Editing an antibody Fv against an NAD(P)H-dependent oxidoreductase

The target is an NAD(P)H-dependent oxidoreductase from Actinomycetes.

Target sequence: MAHISTAHLTEHTEEQAAAAALRGELIDEFVNASAYLYTVPMYNLTMPSVFKAWLDQIVVVGRTVRPAPAAGRPAVLISARGGSYGPEAPYHGFDYVVPTLEAILGRAELLSLDVATVVPELTLAPHTASMAPLLPKHAASMAEAHDRARYLATALTKVAA

Starting Fv, with heavy chain (HC) and light chain (LC) each numbered sequentially: VH: QVQLQQSGPELVRPGVSVKISCKGSGYDFTNYKMHWVKQSHAKSLEWIGVFVPRSDYTNYNQKFKGRATMTVDKSSSTAYMELARLTSEDSAIYYCARTLGDYSPNKALAYWGQGTSVTVSS VL: DIVLTQSPASLAVSLGQRATISCRASESIFSSGYYSLNWFQQKPGQPPKLLISAASTLKSGVPARFIGSGSGTDFSLNIHPVEEDDTAMYFCQQLILTLATFGGGTKLEIK

All structures and binding outcomes here are computed predictions, not measurements.

1. What does HC D102H, in CDR-H3, do to the starting design? Prediction: It ranks lower, so the start remains the working design. HC Asp102 hydrogen-bonds to the backbone of target Ala108, whereas histidine only rests against that residue. The lost bond probably outweighs a new one between HC Tyr103 and target Arg107.

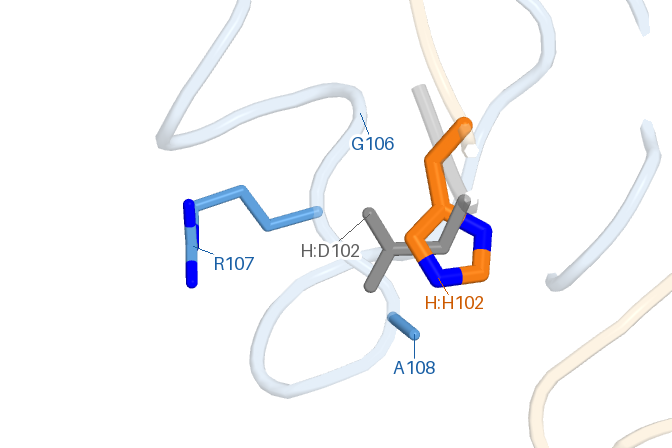
HC D102H beside target Gly106, Arg107 and Ala108, with the old side chain gray, the new one orange and target residues blue. These views use one predicted model apiece and draw its polar contacts as dashes; the text counts only contacts that most of the models share.

2. How does HC S55M, in CDR-H2, fare? Prediction: Predicted binding is reduced, and serine stays. HC Ser55 lies against target Pro69 and Ala71, hydrogen-bonding to the Ala71 backbone. Methionine instead meets target Arg73 in an altered binding orientation, suggesting that a long side chain fits poorly beside this loop.

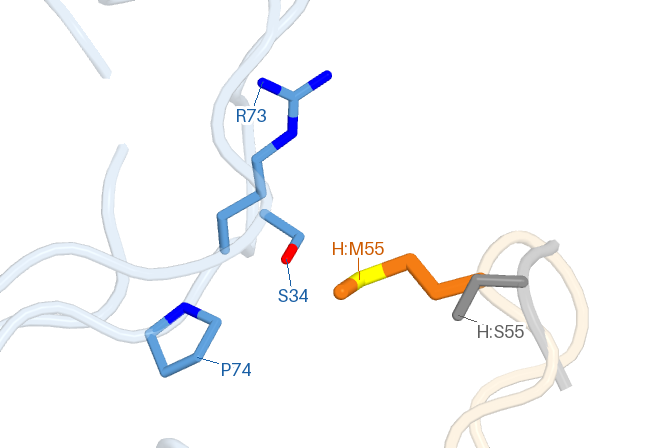
HC S55M near target Ser34, Arg73 and Pro74, with the old binder laid onto the new pose.

3. What about an aromatic ring there, HC S55F? Prediction: The design ranks far lower and is dropped. It cannot be placed reliably on the target, so its contacts are unknown; crowding where serine fitted is a plausible cause.

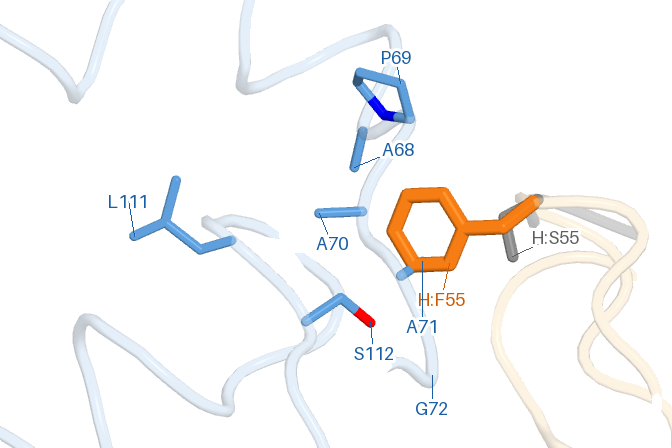
HC S55F laid onto the earlier design's pose, near target Pro69, Ala71 and Ser112.

4. What follows from pairing HC N31R, in CDR-H1, with HC S55R? Prediction: The pair is predicted to be severely damaging and is discarded. Long, positive side chains replace small ones that touched target Ala108 and the Pro69 loop. No dependable complex emerges, and neither edit can be blamed alone.

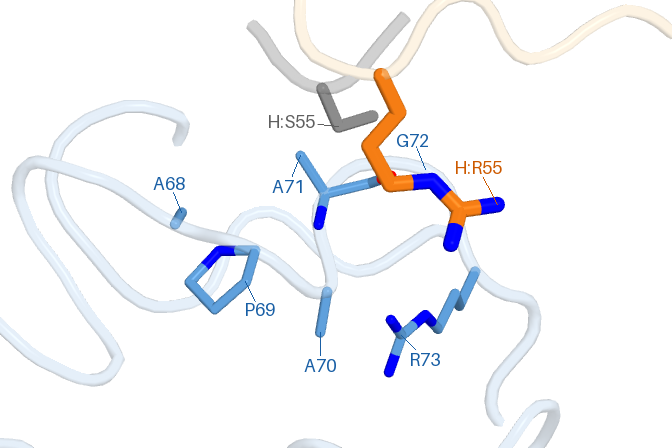
HC S55R beside target Ala68 through Arg73.

5. How do HC Y57H, in CDR-H2, and HC Y103E, in CDR-H3, perform together? Prediction: This is expected to be a much weaker binder, so both tyrosines stay. HC Tyr57 covers target Gly72 and Arg73, while HC Tyr103 covers target Gly106 and Arg107. Losing that packing may matter, but the new placement is uncertain and the edits are not separated.

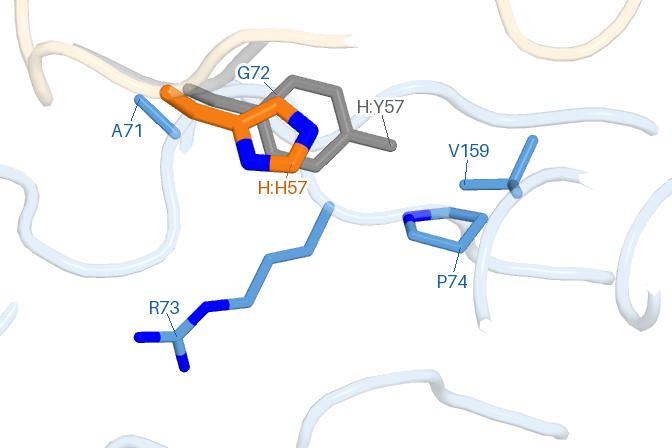
HC Y57H near target Gly72, Arg73 and Val159.

6. What is the effect of LC L97F, in CDR-L3? Prediction: Predicted binding is improved, and this becomes the working design. LC Leu97 sits in a hydrophobic patch formed by target Pro74, Ala116, Leu152 and Leu156. Phenylalanine keeps these partners and also reaches target Ala75, Val76 and Ala155, probably filling the patch more completely.

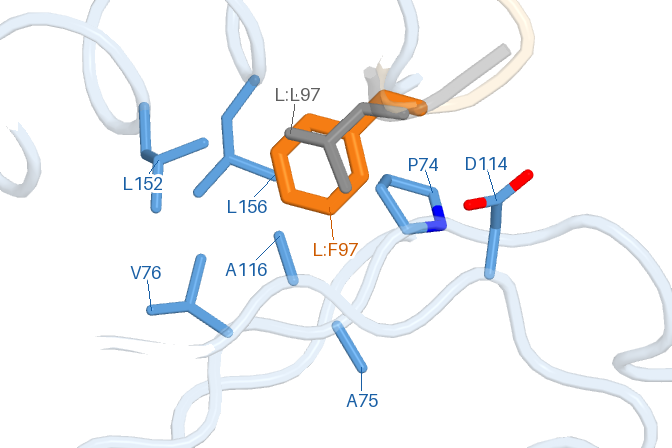
LC L97F among target Pro74, Val76, Ala116, Leu152 and Leu156.

7. Does LC I29L, in CDR-L1, change the ranking? Prediction: It ranks about the same and is not kept. Both isomers merely graze target Arg148, so their branching appears to matter little.

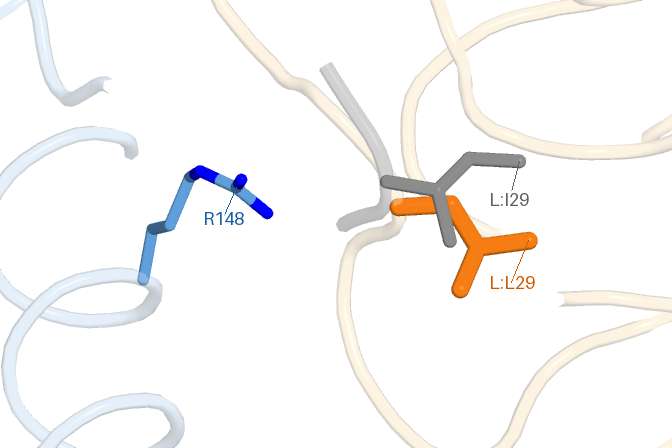
LC I29L beside target Arg148.

8. What happens with HC R54K, in CDR-H2? Prediction: The edit is predicted to be tolerated, without gain, and is not adopted. Like arginine, lysine touches target Ala68, Ala71 and Ala108 and hydrogen-bonds to the Ala108 backbone, which likely explains the tie.

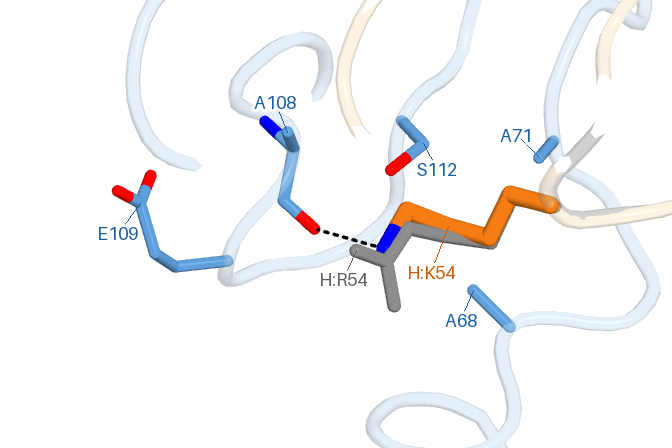
HC R54K near target Ala68, Ala71 and Ala108.

9. Where does HC S104D, in CDR-H3, place the design? Prediction: It ranks roughly level, and serine stays. Serine only brushes target Glu102 and Val115, and aspartate finds no lasting partner, so the added charge seems to contribute little.

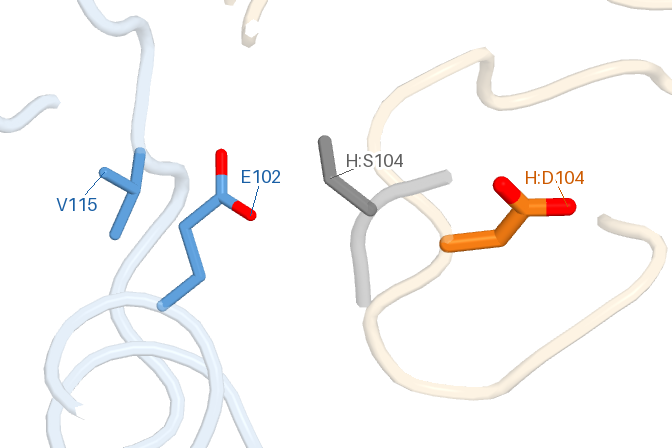
HC S104D near target Glu102 and Val115.

10. What comes of combining HC K33A, in CDR-H1, with LC F97L? Prediction: The result is inferior by the score and is dropped. Alanine loses lysine's light contact with target Gly72 and Asp114, while leucine covers less of the hydrophobic patch. Design 6 suggests that losing the ring contributes; the cost of HC K33A alone is unknown.

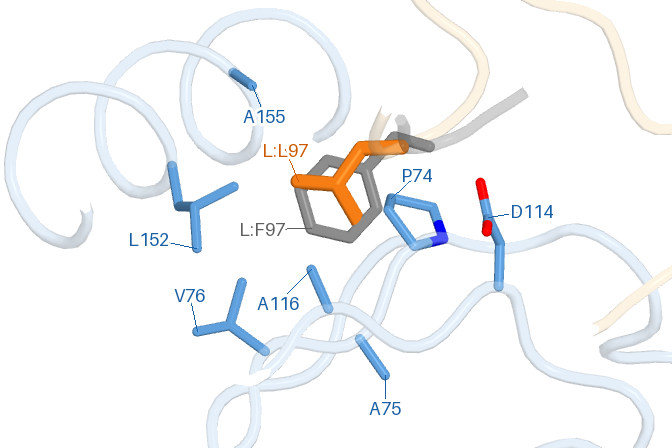
LC F97L among target Pro74, Ala116, Leu152 and Ala155.

11. How does the amide of HC D102Q compare with the acid? Prediction: A weaker binder is expected, so aspartate stays. Glutamine preserves the bond to the target Ala108 backbone but loses contact with target Arg107, and HC Arg54 leaves target Ala68 and Ala71. Together with design 1, this suggests that aspartate's compact shape or negative charge matters beyond the hydrogen bond.

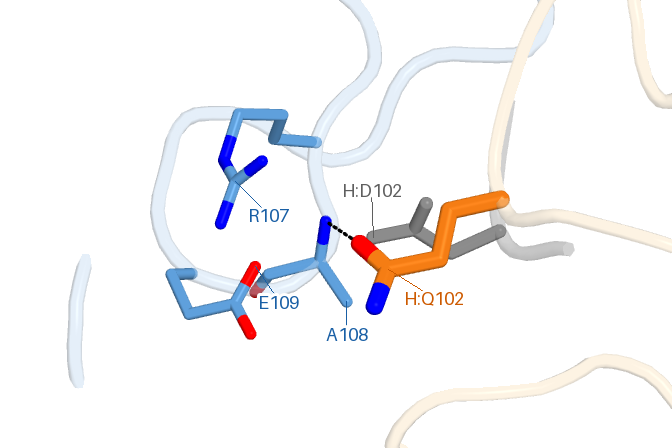
HC D102Q beside target Arg107, Ala108 and Glu109.

12. What does the shorter, neutral side chain of HC R54N do? Prediction: The edit is predicted to be advantageous and joins LC L97F in the working design. Asparagine gives up packing against target Ala68 and Ala108, yet still touches Ala71 and bonds to the Ala108 backbone. It may make that bond at less cost in flexibility than arginine or lysine, though the contacts alone do not explain the gain.

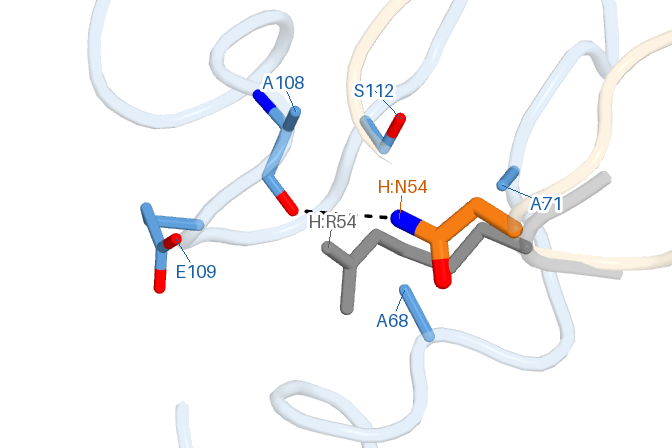
HC R54N near target Ala68, Ala71, Ala108 and Ser112.

13. How does HC K107R, in CDR-H3, turn out? Prediction: Predicted binding is essentially unchanged, and lysine stays. Either side chain forms a salt bridge with target Asp114. Arginine adds a hydrogen bond to the target Val115 backbone without evident benefit, so the shared charge may be what counts.

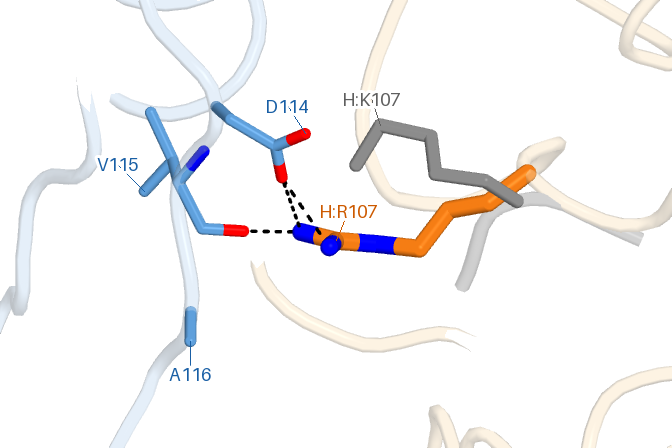
HC K107R beside target Asp114, Val115 and Ala116.

14. What results from HC S55Y, a ring bearing a hydroxyl? Prediction: The design ranks lower and is set aside. Tyrosine reaches target Ala68 and Ser112 and trades serine's backbone partner, Ala71, for Ala108. Meanwhile HC Val52 and HC Asn54 lose their packing against the target's Ala71 loop, as though the bulk pushes it away.

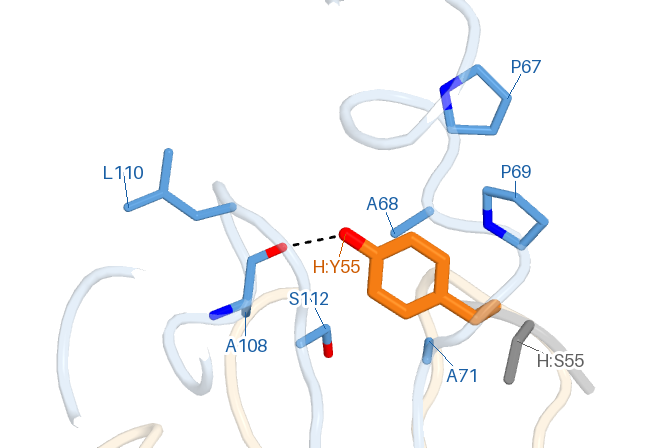
HC S55Y near target Ala68, Ala71, Ala108 and Ser112.

15. What does the hydrophobic swap HC N31I bring? Prediction: It is about equal by the score and is not carried forward. Isoleucine still touches target Ala108 but loses asparagine's hydrogen bond to target Glu109. HC Asp28 also no longer sits near that like-charged glutamate, which may compensate.

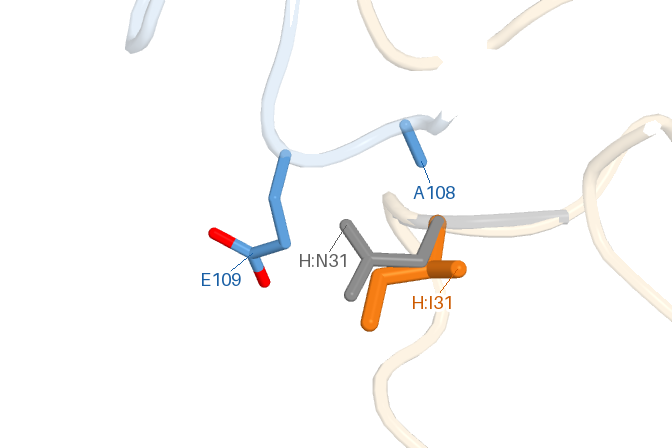
HC N31I beside target Ala108 and Glu109.

16. How does HC Y103W fare alongside LC S31M, in CDR-L1? Prediction: The pair is predicted to be damaging, and neither is kept. Tryptophan covers the same target residues as tyrosine: Glu102, Ala103, Gly106 and Arg107. Methionine loses serine's faint contact with target Thr117 and Arg148, and HC Asn31 loses its bond to target Glu109. These changes do not single out either edit.

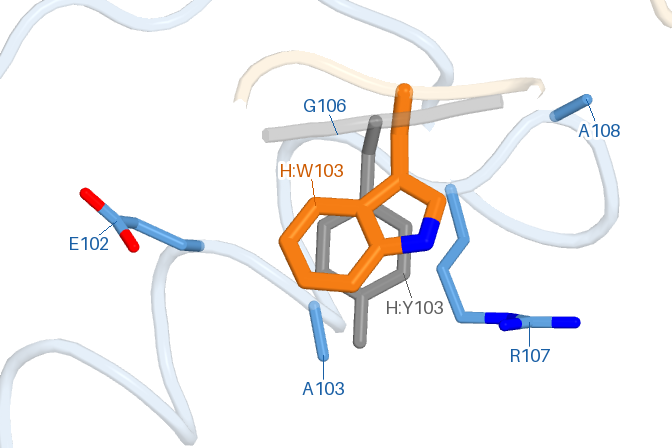
HC Y103W against target Glu102, Ala103, Gly106 and Arg107.

17. What happens when HC S55G accompanies LC F97L? Prediction: The design ranks higher, and both edits enter the working design. Glycine gives up serine's hydrogen bond and only grazes target Ala71, while leucine holds the core of the hydrophobic patch but covers less than phenylalanine. HC Asn54 gains a hydrogen bond to target Ser112, and HC Lys33 and HC Ser104 settle against target Asp114 and Glu102, respectively. Removing a side chain may let CDR-H2 seat better, but glycine is not tested alone, so the gain belongs to the pair.

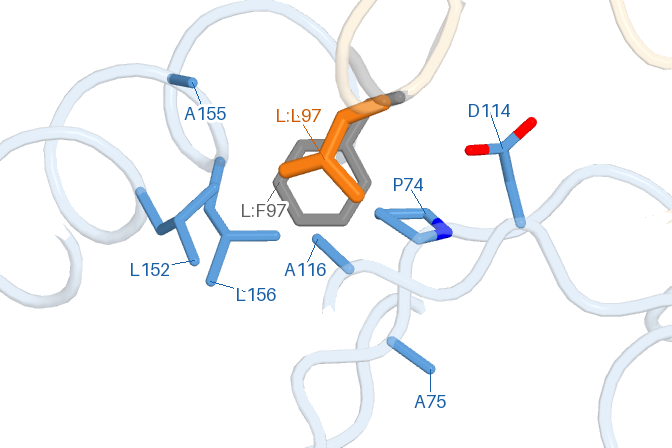
LC F97L among target Pro74, Ala116, Leu152 and Leu156.

Design 17 is the best overall and ranks far above the start, with a confidently modelled interface. It carries HC R54N and HC S55G, with LC position 97 back to leucine.

Final sequence: VH: QVQLQQSGPELVRPGVSVKISCKGSGYDFTNYKMHWVKQSHAKSLEWIGVFVPNGDYTNYNQKFKGRATMTVDKSSSTAYMELARLTSEDSAIYYCARTLGDYSPNKALAYWGQGTSVTVSS VL: DIVLTQSPASLAVSLGQRATISCRASESIFSSGYYSLNWFQQKPGQPPKLLISAASTLKSGVPARFIGSGSGTDFSLNIHPVEEDDTAMYFCQQLILTLATFGGGTKLEIK

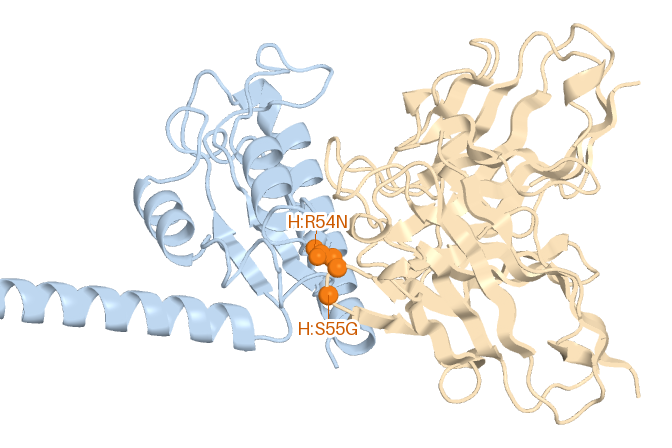
The whole final complex, with the target pale blue, the binder pale orange and side chains that differ from the start as orange spheres.

For this target, the predictions favor compact residues in CDR-H2: asparagine at HC 54, bonding to target Ser112 and the Ala108 backbone, and glycine or serine at HC 55. In CDR-H3 they favor HC Asp102 against target Arg107 and Ala108, HC Tyr103 across target Glu102 to Arg107, and lysine or arginine at HC 107 for target Asp114, which also pairs with HC Lys33. LC 97 calls for a hydrophobic side chain in the patch around target Pro74 and Leu152; phenylalanine ranks higher as a single edit, although the best design has leucine.

The edits tried singly at HC 31, HC 104 and LC 29 make little predicted difference. The predictions argue against bulky residues at HC 55, against histidine or glutamine at HC 102, and against the combined loss of HC Tyr57 and HC Tyr103.